# Side-chain replacements in a nanobody against ribonuclease P protein

The surface covered by this nanobody combined the edge of a sheet, neighbouring loops, and the end of a helix running into the C-terminal tail. It belonged to the protein component of ribonuclease P from Actinomycetota. All structures and effects described here were predicted by modelling, and none was tested at the bench.

Target sequence: MSLIGRLHYRRDFDNLRINGKKVKRGFLSVAFNPGDDFSDGVRVAFAIGRSVGGAVVRNRVKRRLREVFHQMINKQISIPSGDYLIRVFPGAENKSFTCLTQTLEKIVEDLRKDIGSRGY

Starting nanobody: EVQLVESGGGLVQAGGSLGLSCSASGLIFNILYMGWYRQAPGKQREFVARILGDGGTKYADTVKGRFTISRDNAKNTVYLQMNSLKPEDTAVYYCSSLLWNNKRYWGQGTLVTVSS

Predicted structure:
Amino acid sequence: MSLIGRLHYRRDFDNLRINGKKVKRGFLSVAFNPGDDFSDGVRVAFAIGRSVGGAVVRNRVKRRLREVFHQMINKQISIPSGDYLIRVFPGAENKSFTCLTQTLEKIVEDLRKDIGSRGY
Amino acid sequence: EVQLVESGGGLVQAGGSLGLSCSASGLIFNILYMGWYRQAPGKQREFVARILGDGGTKYADTVKGRFTISRDNAKNTVYLQMNSLKPEDTAVYYCSSLLWNNKRYWGQGTLVTVSS
């Protein structure tokens, strides 16, 4: 099983938040920076406000979204290496695992179209 | 499945300029970015610059303001314009592509020598 890392440093988080490529679909928004140099991993951070729920609810949503990423990587779905900031909006806490997965897959496809559609 | 061919290396005096190019062929639709790395004698290969499909660029701190990466979509070619060259820029420069499936491809490299 591939490891999904965490963003530990404020500078990486701030760079992702400010300069990342952003796509939103409903209750999820993702900011993405591709990995640089020889970094081949996926690192994920979450921005989940209290409007989504209390700490238990927010932690559950976070855990479920990490599992979606794990399953996408394990199925060898094309998920580019890099840094992901997942912003979660109200409603996400009530979505099925399948809905979370489908939404995140569409976001990754949108990122691919945005970055790759310029002729590469 | 991606082939990369570099050109443009050579000998240049400090303070001078040199342009490198890298042509990509093969399954190029899946390229996330193309970029340049370099390896000086006795050192590890290091990042220089990369350009995304949408034109977004990133540079190593050591080359910012002196090097410019650009692309020609019609030719599937990426360029590195190197200005204000220093002896420390002497290295073999490698073109690289990273695909959306996380496979990385490398060119054979082109030698740049900056004499004082």
């Amino acid at each position: 099983m591939s490891l999904i890392g965490r963003l530990h440093y404020r500078r990486d988080f701030d760079n992702l938040r400010i300069n990342g490529k952003k796509v939103k679909r409903g209750f999820l928004s993702v900011a993405f920076n591709p990995g640089d140099d020889f970094s081949d991993g996926v690192r994920v951070a979450f921005a989940i406000g209290r409007s989504v729920g209390g700490a238990v609810v927010r932690n559950r949503v976070k855990r479920r979204l990490r599992e979606v990423f794990h399953q996408m990587i394990n199925k060898q779905i094309s998920i580019p290496s890099g840094d992901y900031l997942i912003r979660v909006f109200p409603g996400a806490e009530n979505k099925s695992f399948t809905c979370l997965t489908q939404t995140l897959e569409k976001i990754v496809e949108d990122l691919r179209k945005d970055i790759g559609s310029r002729g590469y | 499945e991606v082939q990369l061919v570099e050109s443009g290396g050579g000998l240049v005096q400090a303070g001078g300029s040199l342009g490198l190019s890298c042509s990509a062929s093969g399954l190029i639709f899946n390229i996330l970015y193309m970029g340049w790395y370099r390896q000086a004698p006795g050192k590890q290969r290091e990042f220089v610059a990369r350009i995304l499909g949408d034109g977004g660029t990133k540079y190593a701190d050591t080359v910012k303001g002196r090097f410019t990466i650009s692309r020609d979509n019609a030719k599937n070619t990426v360029y590195l314009q190197m200005n204000s060259l220093k002896p420390e820029d002497t290295a073999v420069y490698y073109c690289s592509s990273l695909l959306w499936n996380n496979k990385r491809y490398w060119g054979q490299g082109t030698l740049v020598t900056v004499s004082s």

Numbering runs sequentially along each chain, without an antibody scheme. Each mutant was compared with the parent, the best design up to that point. Replaced residues always belong to the binder, and the partners they touched to the target.

## L52Y + D54F

In CDR2, Leu52 rested against the target's Pro34 and Ile115, while Asp54 formed a salt bridge with Lys21 and a backbone hydrogen bond with Ile115. With the parent as the baseline, L52Y + D54F sharply lowered predicted affinity. No reliable binding geometry emerged. Two aromatic rings may have crowded the site, and phenylalanine could not pair with the lysine's charge.

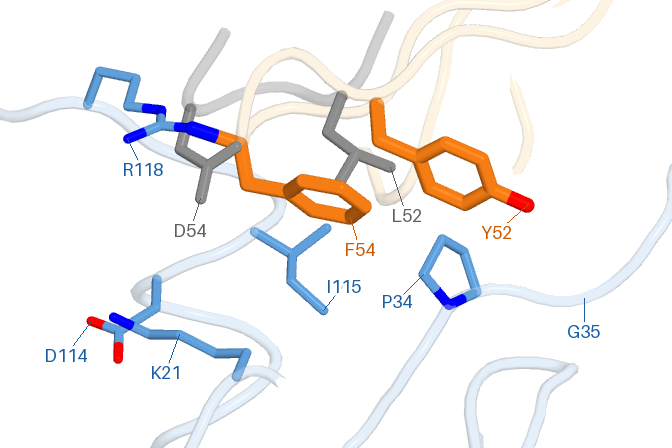
D54F and L52Y near the target's Lys21, Pro34 and Ile115, with old side chains gray, new ones orange and target residues blue. These views use one predicted model apiece and draw its polar contacts as dashes; the text follows the consensus of the predictions, so the two can differ.

## G53V + K58R

Also in CDR2, Gly53 grazed the target's Ile115 and Tyr120, and Lys58 made a salt bridge with Asp36. Due to G53V + K58R, the modelled interaction was undermined, and the mutant's placement was uncertain. Arginine kept the positive charge, so suspicion fell more on valine, which restricts the backbone far more than glycine does. Neither was tried alone.

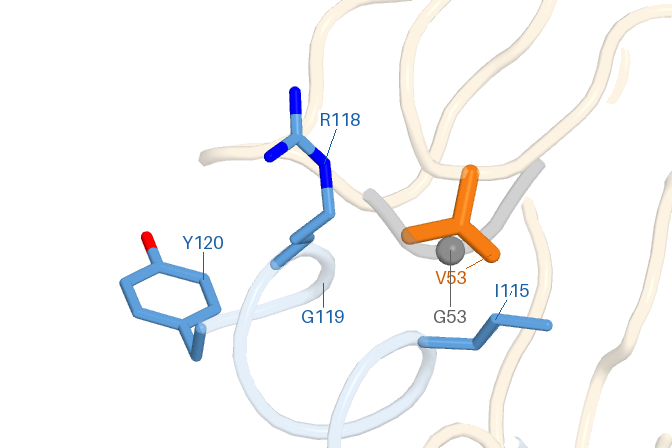
G53V beside the target's Ile115, Arg118, Gly119 and Tyr120.

## I28R + G56S

Ile28 in CDR1 only brushed the target's Tyr120, and Gly56 in CDR2 had no lasting partner. Once I28R + G56S was introduced, the nanobody became a tighter binder in the prediction, and this mutant became the parent.

Ser56 hydrogen-bonded to the target's Lys21, whereas Arg28 made no persistent contact. Elsewhere, the binder's Leu27 gained a backbone hydrogen bond with Tyr120, Ile31 settled against Gly119, and Asp54 against Ile115. Either the new hydroxyl or the closer fit along the tail could have helped.

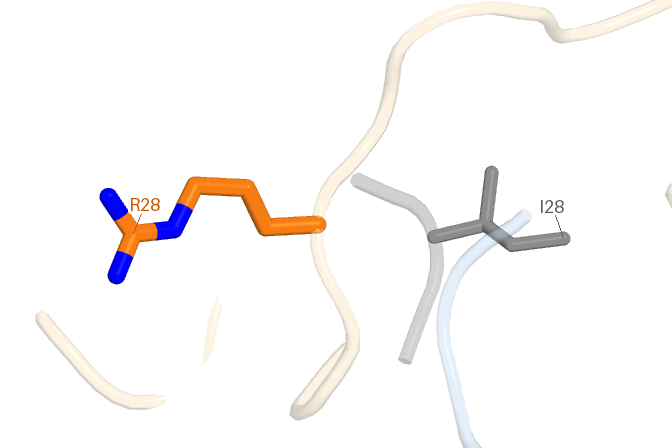
I28R, with the old binder laid onto the new pose and no target residue near enough to draw.

## L98K

Leu98 in CDR3 had no consistent contact with the target. In silico, the L98K mutant's affinity improved over the parent, and the replacement was kept.

Lys98 formed a salt bridge with the target's Asp40 and a hydrogen bond with Ser81, while the binder's Leu32 traded contact with Ile115 for Pro80. As the only replacement, lysine earned the credit. Its long, flexible chain probably delivered a positive charge to an acidic loop that leucine could not engage.

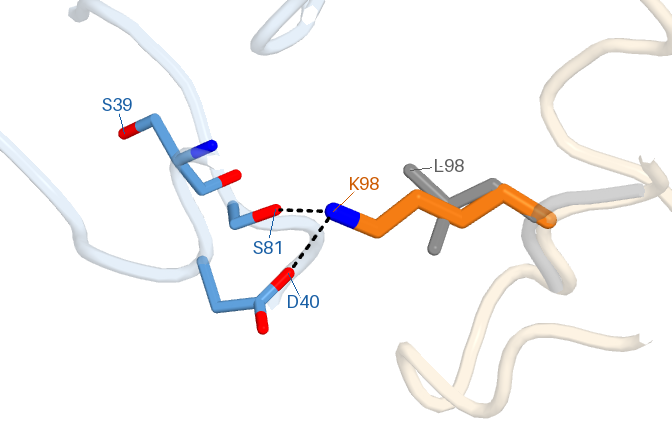
L98K with the target's Ser39, Asp40 and Ser81.

## N30D + W100F

Asn30 in CDR1 lay against the target's Arg112, and Trp100 in CDR3 against Ser78, Pro80, Leu111, Arg112 and Ile115. With N30D + W100F, predicted binding improved, and both were carried forward.

Asp30 added a salt bridge to Arg112, offering a complementary charge in nearly the same shape as asparagine. Phe100 kept the hydrophobic contacts, lost Ser78 and picked up Gly116. The charge pair was a plausible source of the gain, though the two effects were not separated.

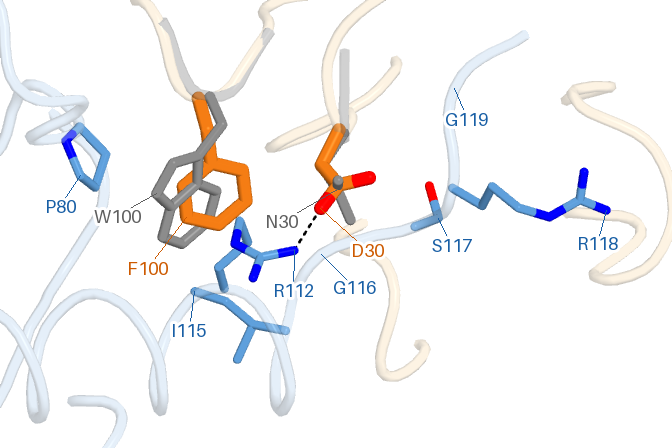
W100F and N30D near the target's Pro80, Arg112, Ile115 and Gly116.

## F29E + F100W

Phe29 in CDR1 barely reached the target's Gly119, while Phe100 sat on the patch around Pro80, Leu111 and Ile115. F29E + F100W was expected to leave binding about as it was, and the parent was retained.

Glu29 remained peripheral, Trp100 regained Ser78 at the expense of Gly116, and the binder's Asp30 also touched Ser117. Unless opposing effects cancelled, either ring suited the patch, which pointed to Asp30 as the source of the preceding gain.

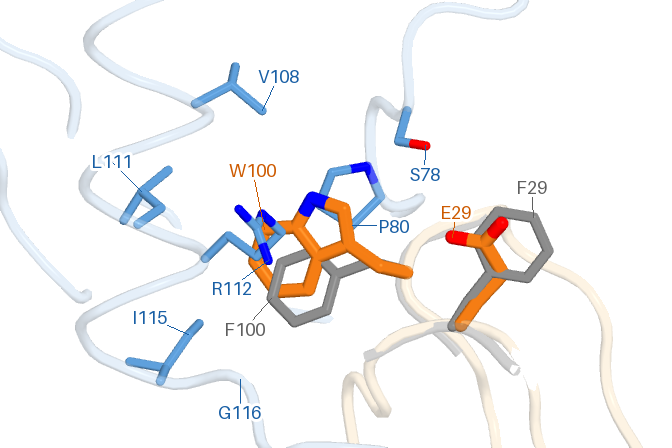
F100W and F29E, with the target's Ser78, Pro80, Leu111, Arg112 and Ile115.

## D30H

Asp30 leaned on the target's Arg112 and paired with its charge. With the parent as the baseline, D30H greatly lowered predicted affinity, leaving no dependable pose. Histidine removed the negative charge, but neutral asparagine had been workable earlier, so the bulkier ring probably also fitted poorly.

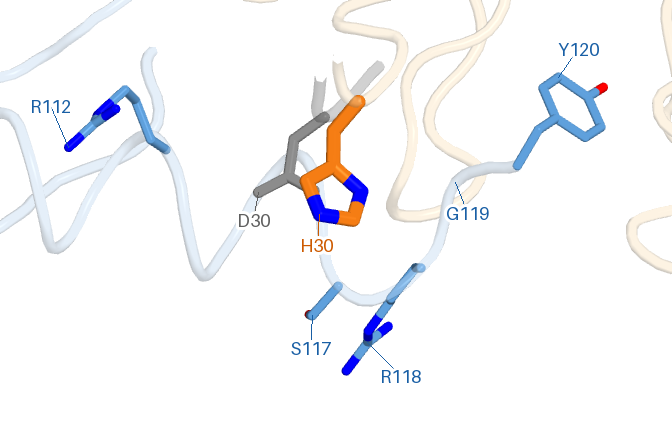
D30H beside the target's Arg112 and residues Ser117 to Tyr120.

## L52I + F100Y

Leu52 touched the target's Pro34 and Ile115, and Phe100 covered Pro80, Leu111, Arg112, Ile115 and Gly116. Due to L52I + F100Y, the predicted interaction was severely undermined, and no convincing complex formed. Both replacements looked conservative. However, isoleucine branches closer to the backbone than leucine, and tyrosine may have pushed a hydroxyl into nonpolar surroundings.

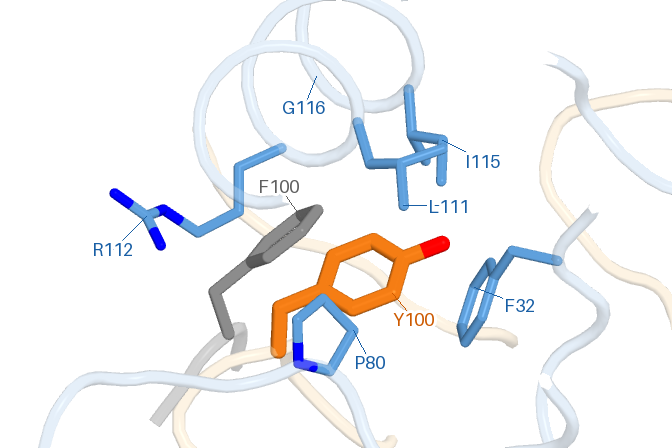
F100Y among the target's Phe32, Pro80, Leu111, Arg112 and Ile115.

## L32F + L52F

Leu32 in CDR1 and Leu52 both met the target's Pro34, with Leu52 also reaching Ile115. Once L32F + L52F was introduced, the nanobody was predicted to be a much weaker binder, without a trustworthy pose. Both positions stayed hydrophobic, which suggested that size or shape was the difficulty.

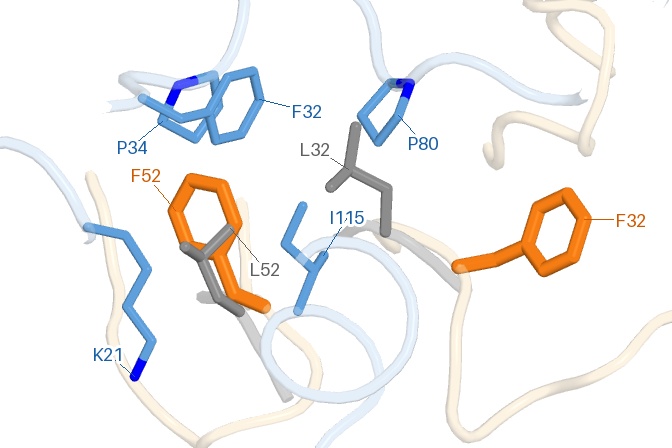
L52F and L32F around the target's Phe32, Pro34, Pro80 and Ile115.

## R28K + F29T

Arg28 and Phe29 only skimmed the target's Tyr120 and Gly119, respectively. In silico, the R28K + F29T mutant's affinity was on par with the parent, which stayed in place. Lys28 found no regular partner, and Thr29 remained marginal. Both positions apparently lay at the rim, where side-chain identity mattered little.

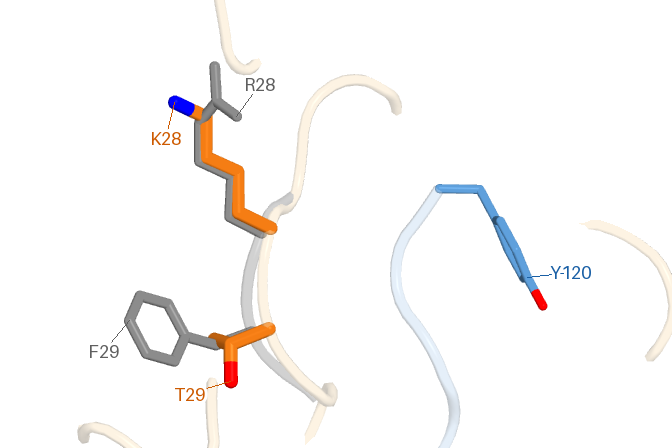
F29T and R28K with the target's Tyr120.

## I31N + Y33W

In CDR1, Ile31 lay against the target's Gly119 and shared a backbone hydrogen bond with Ser117, while Tyr33 rested on Pro34. With I31N + Y33W, predicted binding weakened greatly, and the pose became doubtful. Asparagine could in principle keep a backbone bond, so lost nonpolar packing or the larger ring at position 33 seemed likelier causes.

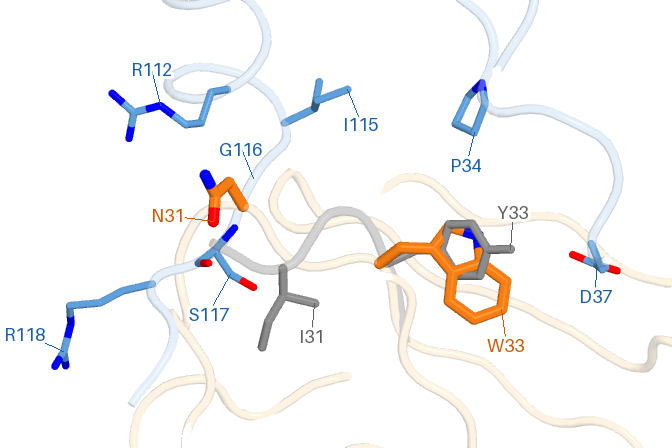
I31N and Y33W laid onto the parent's pose, near the target's Pro34, Asp37 and Ser117.

## L52D + F100W

Leu52 spanned the target's Pro34 and Ile115, and Phe100 met Ile115 alongside Pro80 and Leu111. L52D + F100W was expected to weaken binding substantially.

Asp52 made only glancing contact with Lys21, Pro34 and Ile115, whereas Trp100 kept the main hydrophobic partners. The binder's Arg50 gained contacts with the target's Asn33 and Pro34, but Asp30 shifted its packing from Arg112 to Ser117, and Arg71 lost its hydrogen bond to Ser117. Since Trp100 had been tolerated before, the likely cause was a short, charged side chain where leucine had covered nonpolar surface.

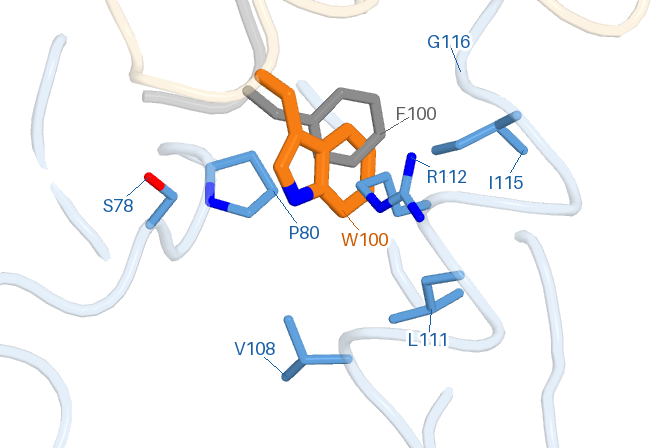
F100W with the target's Pro80, Leu111, Arg112 and Ile115.

## R50N + K98R

Arg50 in CDR2 lightly touched the target's Pro34. Lys98 paired with Asp40 and hydrogen-bonded to Ser81 and the backbone of Ser39. With the parent as the baseline, R50N + K98R markedly lowered predicted affinity.

Asn50 had no stable contact, and the binder's Leu32 regained Ile115. Arg98 kept the salt bridge but lost both hydrogen bonds, perhaps because its broad, flat tip fitted less well than lysine's compact amine. Leucine had managed without those bonds, so crowding or the loss of Arg50 may also have contributed.

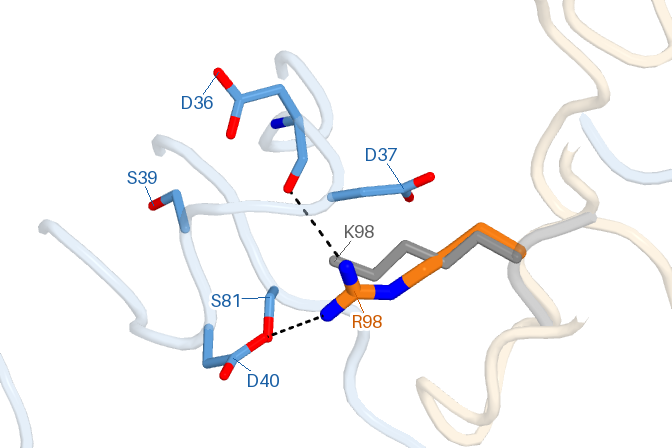
K98R near the target's Ser39, Asp40 and Ser81.

## L32Y + Y33R

Leu32 and Tyr33 both pressed against the target's Pro34. Due to L32Y + Y33R, the computed interaction was badly undermined, with no credible placement. Proline packs well against aliphatic and aromatic side chains, and these replacements may have spoiled that fit by adding bulk at one position and charge at the next.

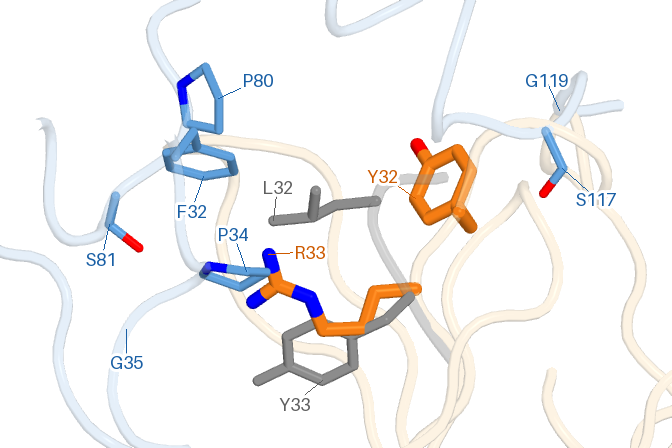
Y33R and L32Y laid onto the parent's pose, near the target's Pro34, Gly35 and Pro80.

## I31R + F100L

Ile31 ran along the target's Ser117 and Gly119, and Phe100 occupied the patch by Leu111 and Ile115. Once I31R + F100L was introduced, the nanobody became a far weaker binder in the model, and its position was unresolved. Arg31 would have brought positive charge near the target's Arg112 and Arg118, while leucine may have covered the patch less fully than a ring.

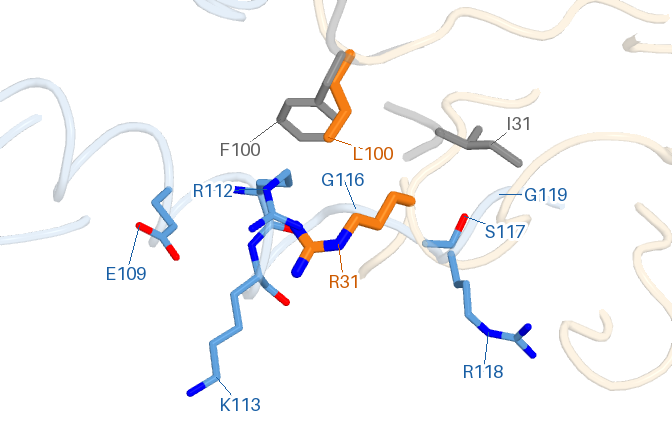
F100L and I31R laid onto the parent's pose, near the target's Arg112, Gly116 and Arg118.

## L52I + K98R

Leu52 contacted the target's Pro34 and Ile115, while Lys98 engaged Ser39, Asp40 and Ser81. In silico, the L52I + K98R mutant's affinity declined steeply relative to the parent, and no firm pose was found. Each replacement had appeared in another poor pairing, suggesting that shape mattered beyond hydrophobicity or charge, although neither was isolated.

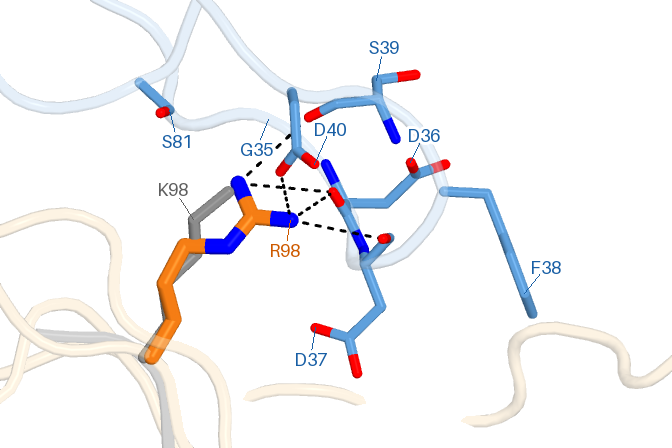
K98R beside the target's Gly35 to Asp40 loop and Ser81.

## L27R + D30L

In CDR1, Leu27 shared a backbone hydrogen bond with the target's Tyr120, and Asp30 paired with Arg112. With L27R + D30L, predicted binding weakened drastically, and the complex was poorly defined. Like histidine, leucine at position 30 offered the arginine no negative charge, so it may have been enough to cause the loss.

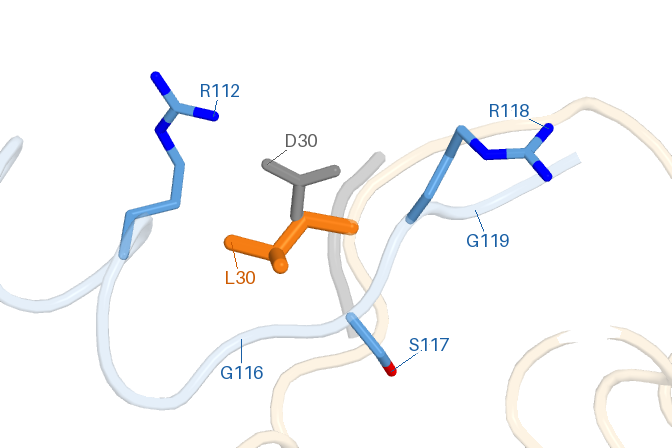
D30L laid onto the parent's pose, near the target's Arg112 and Gly116 to Gly119.

## L27Y + Y33G

Leu27 held the target's Tyr120 through its backbone, and Tyr33 covered Pro34. L27Y + Y33G was expected to weaken binding severely, and it gave no settled pose. Glycine removed the ring that lay on the proline and probably loosened CDR1. The backbone contact did not reveal what Tyr27 contributed.

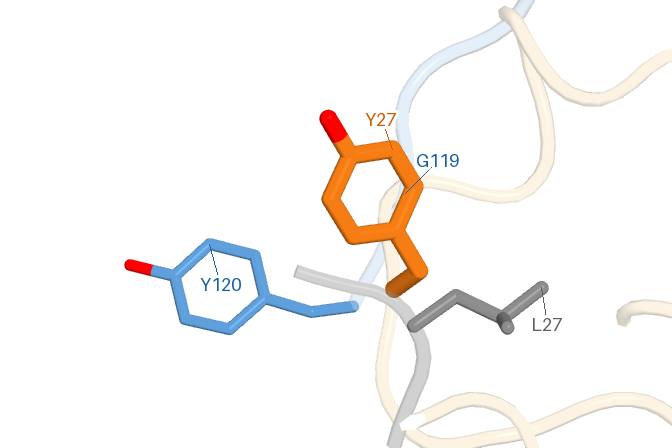
L27Y laid onto the parent's pose, beside the target's Gly119 and Tyr120.

## The resulting design

The best design carried I28R + N30D + G56S + L98K + W100F. It was predicted to bind far better than the starting nanobody, although its modelled interface was only moderately certain.

Final nanobody: EVQLVESGGGLVQAGGSLGLSCSASGLRFDILYMGWYRQAPGKQREFVARILGDGSTKYADTVKGRFTISRDNAKNTVYLQMNSLKPEDTAVYYCSSKLFNNKRYWGQGTLVTVSS

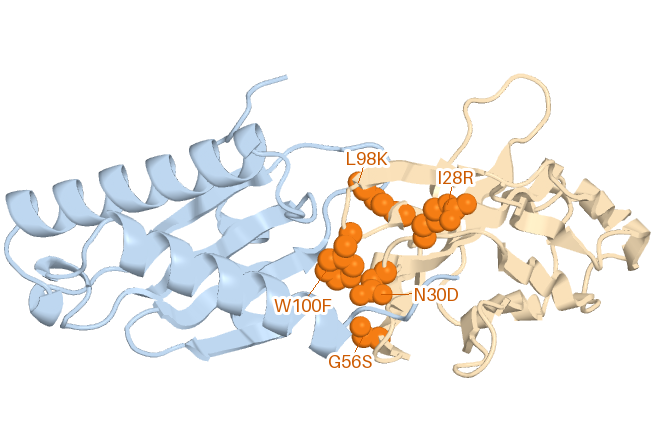
The final complex, with the target pale blue, the binder pale orange and side chains that differ from the start as orange spheres.

## What the target wants from a binder

The predictions favored a close-fitting hydrophobic centre. The binder's Leu32, Tyr33 and Leu52 covered the target's Pro34, with Leu52 also on Ile115, and phenylalanine or tryptophan at position 100 covered Pro80, Leu111 and Ile115. Binder Ile31 and the CDR1 backbone followed the tail, and framework Tyr37 and Trp106 met the target's Phe38.

Around that centre, the predictions favored matched polar partners: binder Asp30 for Arg112, Lys98 for Asp40 and Ser81, and Asp54 with Ser56 for Lys21. The binder's Asn102 and Arg104, never varied, added hydrogen bonds at the target's Ser81 and Asp37.

Binder positions 28 and 29 appeared permissive. The predictions argued against histidine or leucine at 30, arginine at 98, tyrosine or leucine at 100, and replacing residues 31 to 33, Leu52 or Gly53. Except for D30H, these warnings came from paired replacements, so individual blame remained an inference.